Target, a heme-binding protein from Bacillota: MEMNMDLAKKIVDTCYEDAKKKGLDMVFAVVNKHGELLAFNRMDEALLVSTKLAENKAWTAAALKMSTAELNLLIQPGGEFYGLQNFQDGRVVPFAGGIPLKSGDKIIGAVGVSGGSGEEDAGVCQAGVDYFNSL

Starting binder, a 120-residue nanobody: QVQLQESGGGLVQAGGSLRLSCAASGSTSSFVFMGWYRQAPGKEREFVAGIIGDFLTKYADSVKGRFTISRDNDTVYLQMNSLKPEDTAVYYCAALRRRYGRVSEDDFYWGQGTQVTVSS

A model of the two together, with the target as the first chain:
């Protein structure tokens, strides 16, 4: 399966519907395997900071081929990857809500979500990923 | 259940070399991270070397240029060269299971440890 704009839009729409059901105000982004933004929606009341965070969570997950929740566990005080958050002028985001999209053994893109708690961001992000995995 | 088994520890003279290995068993899960930590008597456990996926490596400053981490599927290795008495510690293998957004601290697995002793 290949990433394209039509698929990216459907993934963002799925995340939006899940956020709406949960009463959350969020931002959603999908990037391709190169970290290029393909789809983006910002709910009217989402925080300004969530705009950049959602995109950067998607970018981080694509770039490191891991979820930002997984990355968060590796960036502990005194830990090995503590300084990684300074990579690319702070673009690496170590907060939950970014998850790579995998087709077979290949990462074809990633989803990013921001606007709630870490658990809320991860859960809404996972809804988009679950839709993708059902295809 | 995931279990991590270290091997390759032992007693070596300063300036010598050892190669540690750690194999994961009891699981078909992939790991986003595998690495090595060590704990000397009376000290806290500290990071030694780690690899994210199969491409992004990082080393503690105290071992850079002397230790090399490598990975083959669910087995991780630590080649330790130019060993010093200060490298004496129990070395622990660690791995983080891939769970994406559902990951938690329970997805970190630790081995039992292997003793490395470097005599002067």
């Amino acid at each position: 399966m290949e990433m394209n704009m039509d698929l990216a839009k459907k993934i963002v729409d799925t995340c939006y519907e899940d956020a709406k059901k949960k009463g959350l105000d969020m931002v959603f982004a999908v990037v391709n395997k190169h970290g290029e933004l393909l789809a983006f929606n910002r709910m009217d009341e989402a925080l300004l900071v969530s705009t950049k965070l959602a995109e950067n969570k998607a970018w981080t997950a694509a770039a490191l081929k891991m979820s930002t929740a997984e990355l968060n566990l590796l960036i502990q005080p005194g830990g090995e990857f503590y300084g990684l958050q300074n990579f690319q002028d702070g673009r690496v985001v170590p907060f939950a809500g970014g998850i790579p999209l995998k087709s077979g053994d290949k990462i074809i893109g990633a989803v990013g979500v921001s606007g709630g708690s870490g658990e809320e961001d991860a859960g809404v992000c996972q809804a988009g990923v679950d839709y993708f995995n059902s295809l | 259940q995931v279990q991590l088994q270290e091997s390759g520890g032992g007693l070596v003279q300063a300036g010598g070399s050892l190669r540690l290995s750690c194999a994961a068993s009891g699981s078909t899960s992939s790991f986003v991270f595998m690495g090595w930590y060590r704990q000397a008597p009376g000290k806290e456990r500290e990071f030694v070397a780690g690899i994210i996926g199969d491409f992004l490596t990082k080393y503690a400053d105290s071992v850079k240029g002397r230790f090399t981490i490598s990975r083959d599927n669910d087995t991780v290795y630590l080649q330790m060269n130019s060993l010093k008495p200060e490298d004496t510690a129990v070395y622990y293998c660690a791995a983080l299971r891939r769970r994406y957004g559902r990951v938690s601290e329970d997805d970190f697995y630790w081995g039992q440890g292997t003793q490395v002793t470097v005599s002067s």

The site centred on a helical stretch of the target bearing A69, E70, L73 and L74, preceded by L64 and the loop K65, M66 and S67. Around it lay a loop carrying E80, F81 and L84, strand residues I99, P100 and K102, and a helix with Q126 and D130. The nanobody approached with its three CDR loops and some framework residues. Numbering is sequential along each chain and follows no antibody scheme. All structures and binding outcomes here were computed rather than measured, and may be mistaken.

### Mutant 1: D54->V

D54->V, in CDR2, scored far below the starting design. The aspartate had no steady contact with the target, and the mutant could not be placed reliably, so contacts do not explain the drop. Valine may have disfavoured the turn formed by this loop.

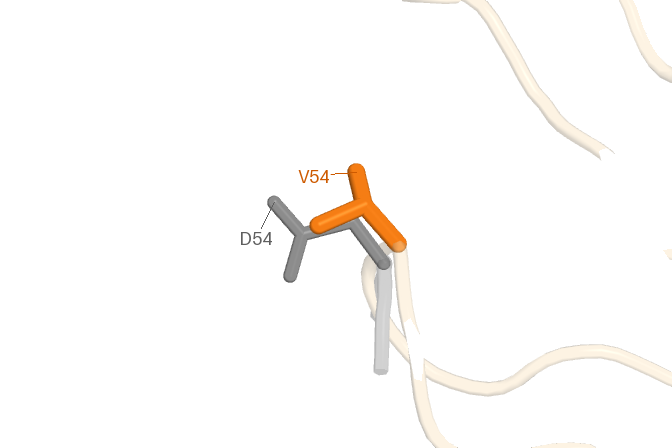
D54->V overlaid on the earlier pose, with the old side chain gray and the new one orange; target residues, blue in the close-ups, are too distant to appear. The close-ups each come from a single predicted structure, whose polar contacts are dashed; the discussion ignores those that don't recur across predictions.

### Mutant 2: Y100->G + E105->R

Y100->G + E105->R, both in CDR3, scored above the starting design. Glycine gave up the tyrosine's packing against target I99 and P100 but kept the backbone hydrogen bonds to S67 and E70. Binder R98 gained contact with target K102, and binder G101 a backbone hydrogen bond to Q126, while position 105 still only grazed L73. The loop may have settled more favourably, though neither swap can be credited alone. Both were carried forward.

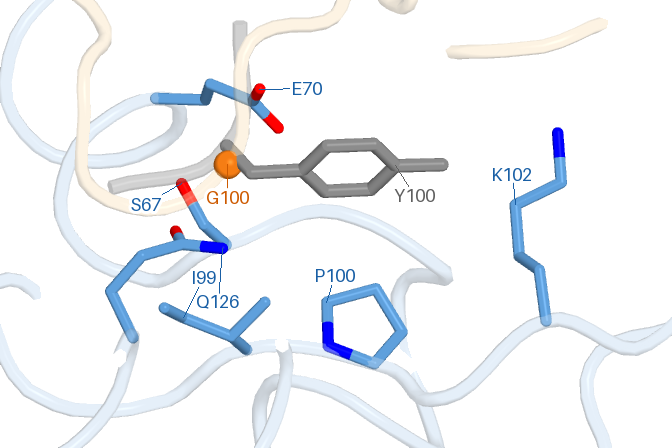
Y100->G with target S67, E70, I99, P100, K102 and Q126.

### Mutant 3: S104->T + R105->L

The CDR3 pair S104->T + R105->L scored about level with the best design so far and was not kept. Threonine, like serine, only brushed target L73, whereas leucine settled against it. Elsewhere, binder L56 lost contact with target L84, and binder K58 its hydrogen bond to the E80 backbone, perhaps offsetting the new hydrophobic contact.

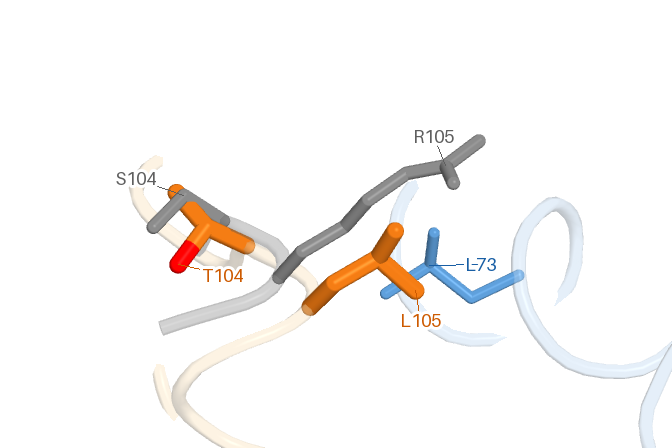
S104->T + R105->L beside target L73.

### Mutant 4: L96->V + V103->W

L96->V + V103->W scored far below the best design so far, with no dependable binding pose. In CDR3, L96 had rested on target E70, L73 and L74, and V103 on A69, E70 and L73. Shortening one side chain while greatly enlarging the other plausibly spoiled a close fit along the helix.

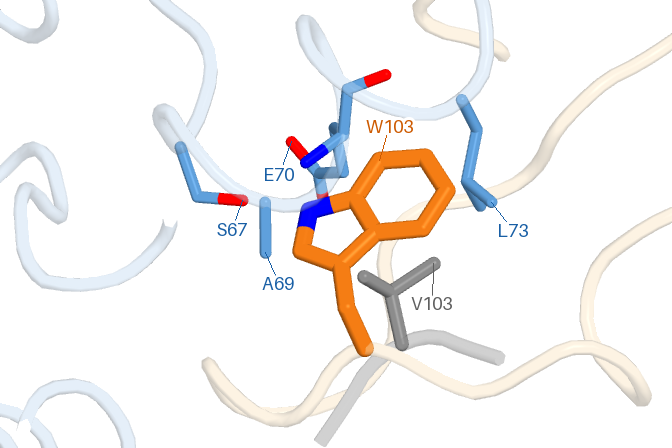
V103->W overlaid on the earlier pose, with target S67, A69, E70 and L73.

### Mutant 5: F55->Y + S104->D

With F55->Y + S104->D, the design scored far below the best so far, and its placement became uncertain. F55 in CDR2 had lain against target L64, and S104 in CDR3 at the edge of L73. Both swaps increased polarity beside a leucine, which could cost hydration without supplying a partner, but their effects were not separated.

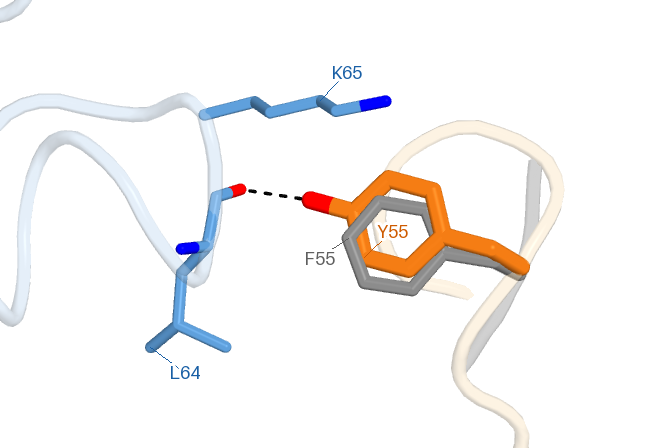
F55->Y near target L64 and K65.

### Mutant 6: G101->M + R102->Q

G101->M + R102->Q, in CDR3, also scored far below the best design so far and gave no trustworthy pose. The glycine backbone had hydrogen-bonded to target Q126, while the arginine lay along Q126 and formed a salt bridge with D130. Glutamine cannot supply that charge, and methionine restricts the backbone more than glycine does. Either could have unsettled the loop.

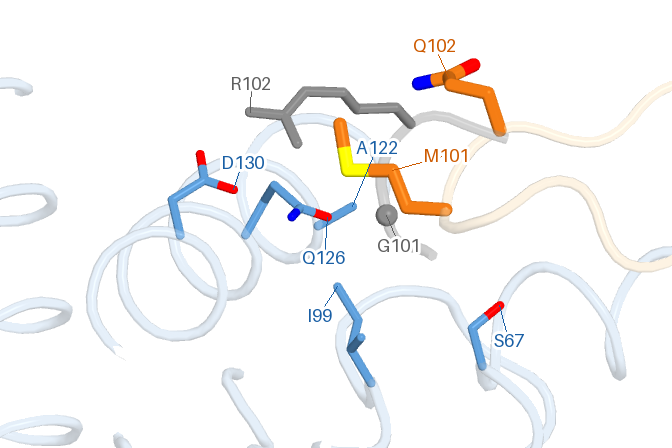
G101->M + R102->Q with target S67, I99, A122, Q126 and D130.

### Mutant 7: F33->Y + S104->T

F33->Y + S104->T scored above the best design so far, and both swaps were retained. In CDR1, tyrosine met target L74 and F81 just as phenylalanine had, and in CDR3, threonine remained at the margin of L73. These unchanged contacts do not explain the gain or show which swap produced it.

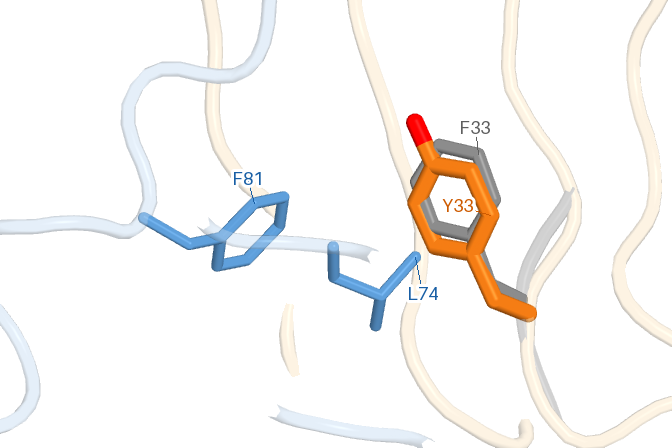
F33->Y with target L74 and F81.

### Mutant 8: L56->I + R99->S

The combination L56->I + R99->S scored below the best design so far. Position 56 in CDR2 exchanged target L84 for F81, and position 99 in CDR3 kept its backbone hydrogen bond to E70. Binder S30 gained a hydrogen bond to target K102, and binder R105 gained one to the L73 backbone plus a salt bridge with E80. However, binder G101 and R102 lost their hold on Q126 and D130, which apparently outweighed those additions.

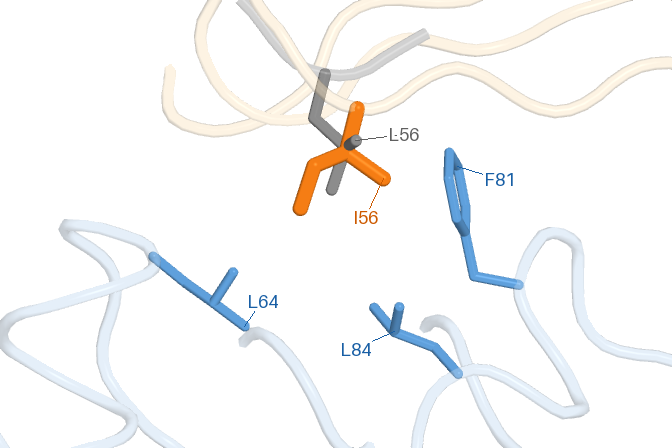
L56->I among target L64, F81 and L84.

### Mutant 9: Y33->T + R105->K

Y33->T + R105->K scored far below the best design so far, leaving the complex poorly defined. The CDR1 tyrosine had covered target L74 and F81, whereas the CDR3 arginine only skimmed L73 and Q76. Since lysine preserves the charge, loss of the aromatic ring seems the likelier cause, although it was not tested alone.

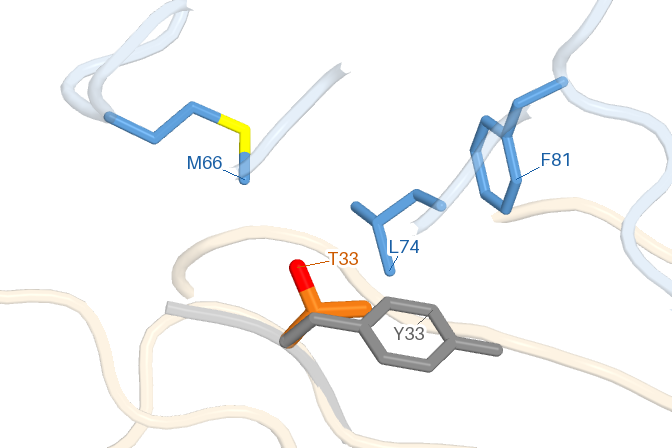
Y33->T overlaid on the earlier pose, with target M66, L74 and F81.

### Mutant 10: R99->S

On its own, R99->S scored below the best design so far. Its backbone hydrogen bond to target E70 survived, but binder G101 and R102 again let go of Q126 and D130, and R102 paired with target E119 instead. The R99 side chain therefore seemed to help position the neighbouring stretch of CDR3, even though its direct bond used the backbone.

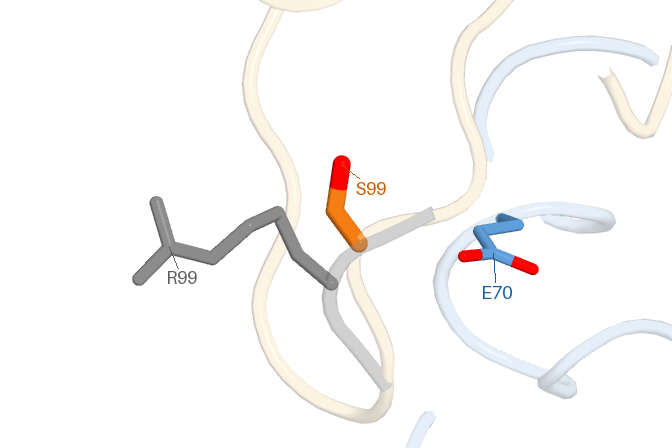
R99->S beside target E70.

### Mutant 11: Y33->L + L96->F

Y33->L + L96->F scored far below the best design so far, and no convincing pose emerged. Y33 in CDR1 and L96 in CDR3 had shared target L74, with the former also reaching F81 and the latter E70 and L73. Both replacements were hydrophobic, suggesting that this patch required particular shapes as well as nonpolar surface.

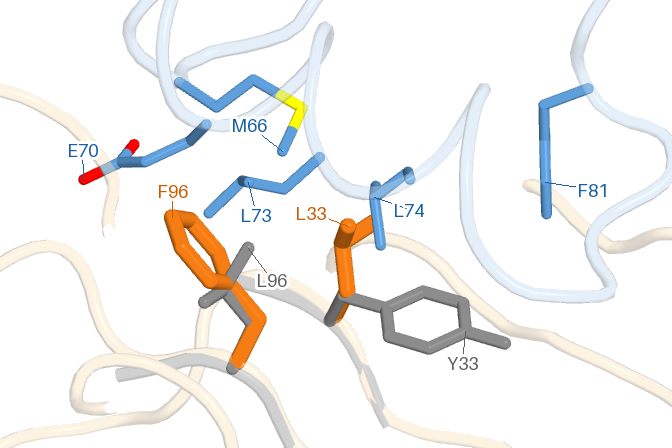
Y33->L + L96->F overlaid on the earlier pose, with target M66, E70, L73, L74 and F81.

### Mutant 12: Y33->F + R105->P

Y33->F + R105->P scored below the best design so far. Phenylalanine maintained the CDR1 contacts with target L74 and F81, and proline pressed against L73, but binder F108 lost both L73 and L74. Proline may have bent the end of CDR3 away. That possibility prevents reading this result as proof that the tyrosine hydroxyl mattered.

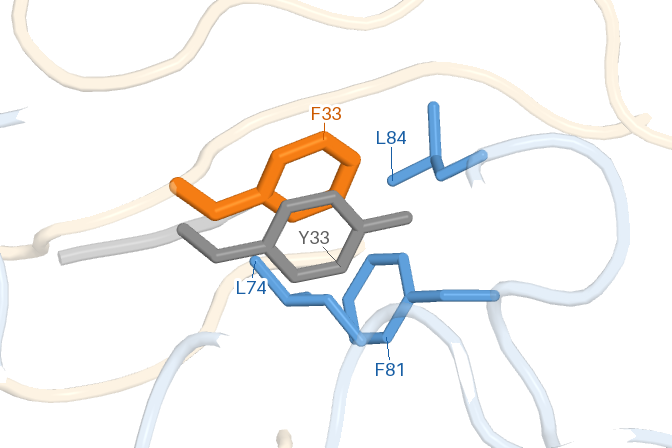
Y33->F with target L74, F81 and L84.

### Mutant 13: F108->Y

The single CDR3 swap F108->Y scored below the best design so far. Phenylalanine had rested on target L73 and L74, while tyrosine left them and hydrogen-bonded to E80. A polar bond that competes with water was probably a poor exchange for covering two leucines.

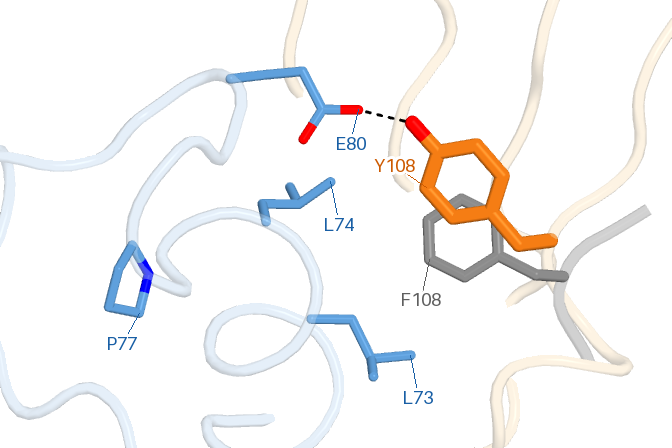
F108->Y with target L73, L74, P77 and E80.

### Mutant 14: R98->K + R105->G

R98->K + R105->G, both in CDR3, scored far below the best design so far and could not be positioned with confidence. R98 had hydrogen-bonded to the backbone of target K65, despite the nearby positive charge of K102, while R105 had only light contact with L73 and Q76. Lysine may have lacked the reach and geometry for the K65 bond, or glycine may have loosened the loop.

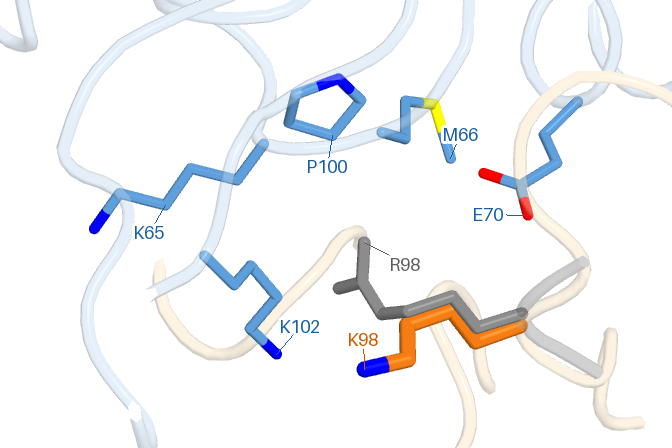
R98->K with target K65, M66, E70, P100 and K102.

### Mutant 15: L56->I

Alone, L56->I scored about the same as the best design so far and was not adopted. The CDR2 side chain again moved from target L84 to F81, and binder L96 lost contact with L73. Either aliphatic residue seemed acceptable here, which supports R99->S as the source of the decline in mutant 8.

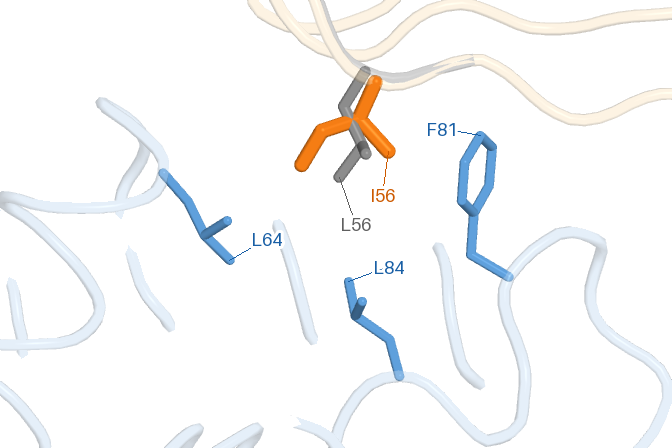
L56->I with target L64, F81 and L84.

### Mutant 16: G50->V + K58->W

G50->V + K58->W, in CDR2, scored far below the best design so far, without a reliable pose. G50 had been just within reach of target F81. K58 had lain against E80 and F81 and hydrogen-bonded to the E80 backbone. The swaps added bulk at both positions and removed a positive charge beside the glutamate, so crowding and lost polar contact were both plausible causes.

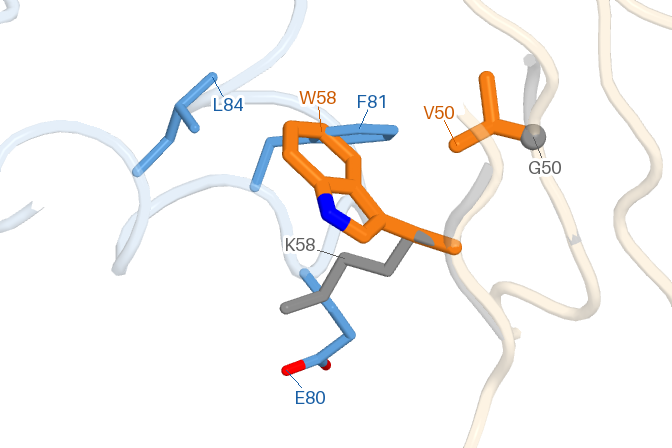
G50->V + K58->W overlaid on the earlier pose, with target E80, F81 and L84.

### Mutant 17: G100->D

G100->D, in CDR3, scored above the best design so far and was carried forward. Aspartate preserved the backbone hydrogen bonds to target S67 and E70 and restored contact with I99. It also put a negative charge near E70, and binder L96 and F108 slipped off L73, so the contacts only partly explain the gain. A compact side chain may have steadied the loop better than glycine while needing less room than the original tyrosine.

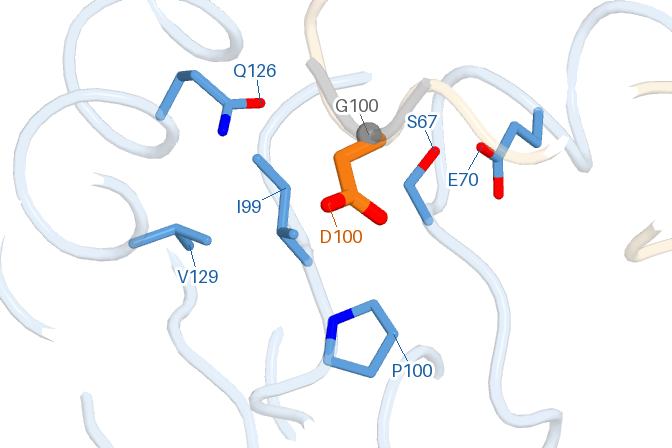
G100->D with target S67, E70, I99, P100, Q126 and V129.

### Mutant 18: F108->Y

Repeated with D100 present, F108->Y scored below the best design so far. The phenylalanine now touched only target L74, and tyrosine again abandoned that contact for a hydrogen bond to E80. The same result in two backgrounds strengthened the case for a nonpolar ring at this CDR3 position.

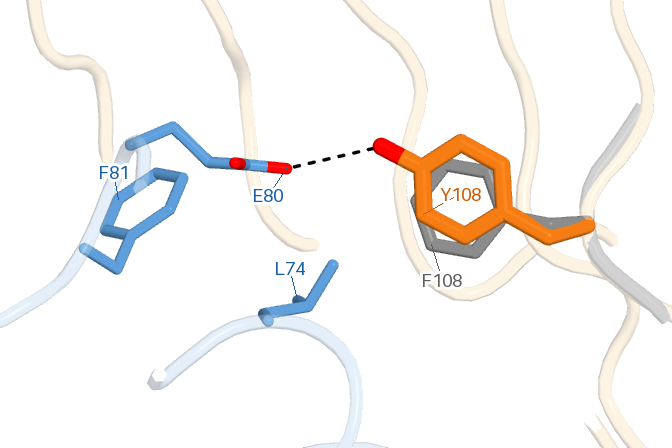
F108->Y with target L74, E80 and F81.

### The resulting design

The best design overall was mutant 17: QVQLQESGGGLVQAGGSLRLSCAASGSTSSFVYMGWYRQAPGKEREFVAGIIGDFLTKYADSVKGRFTISRDNDTVYLQMNSLKPEDTAVYYCAALRRRDGRVTRDDFYWGQGTQVTVSS

It differed from the start by F33->Y + Y100->D + S104->T + E105->R and scored far above it, with a confidently predicted interface.

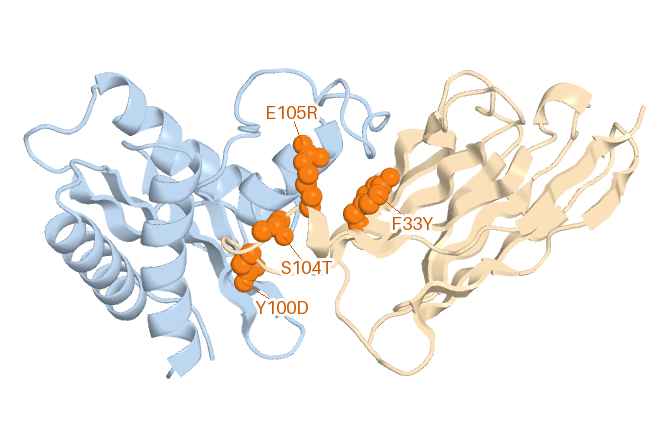
The whole final complex, with the target pale blue, the binder pale orange and side chains that differ from the start as orange spheres.

### What the target wants from a binder

The predictions favoured close nonpolar cover from target M66 to L74. Binder V32 and I52 met M66; Y33, L96 and F108 converged on L74; and V103 and R105 lay against L73. The preferred side chains were an aromatic ring at 33, leucine at 96, valine at 103 and phenylalanine at 108. At the flank, F55 covered target L64 and K65, while position 56, which met F87 in the final model, accepted leucine or isoleucine.

They also favoured a CDR3 shaped for backbone hydrogen bonding, with binder positions 99 and 100 bonded to target E70, 100 also to S67, and G101 to Q126. Aspartate was preferred at 100 despite the nearby glutamate. Arginine suited 98 for the K65 backbone, 102 for the D130 salt bridge, and 99 apparently for holding the loop in place.

The clearest swaps to avoid, each tested alone, were D54->V, R99->S and F108->Y. Paired swaps also cautioned against resizing 33, 96 or 103, adding bulk at 50, 58 or 101, adding polarity at 55 and 104, replacing R98 or R102, and placing proline or glycine at 105, though individual blame remained uncertain. New polar bonds did not improve predicted binding when they came at the expense of the leucine patch or the Q126 and D130 contacts.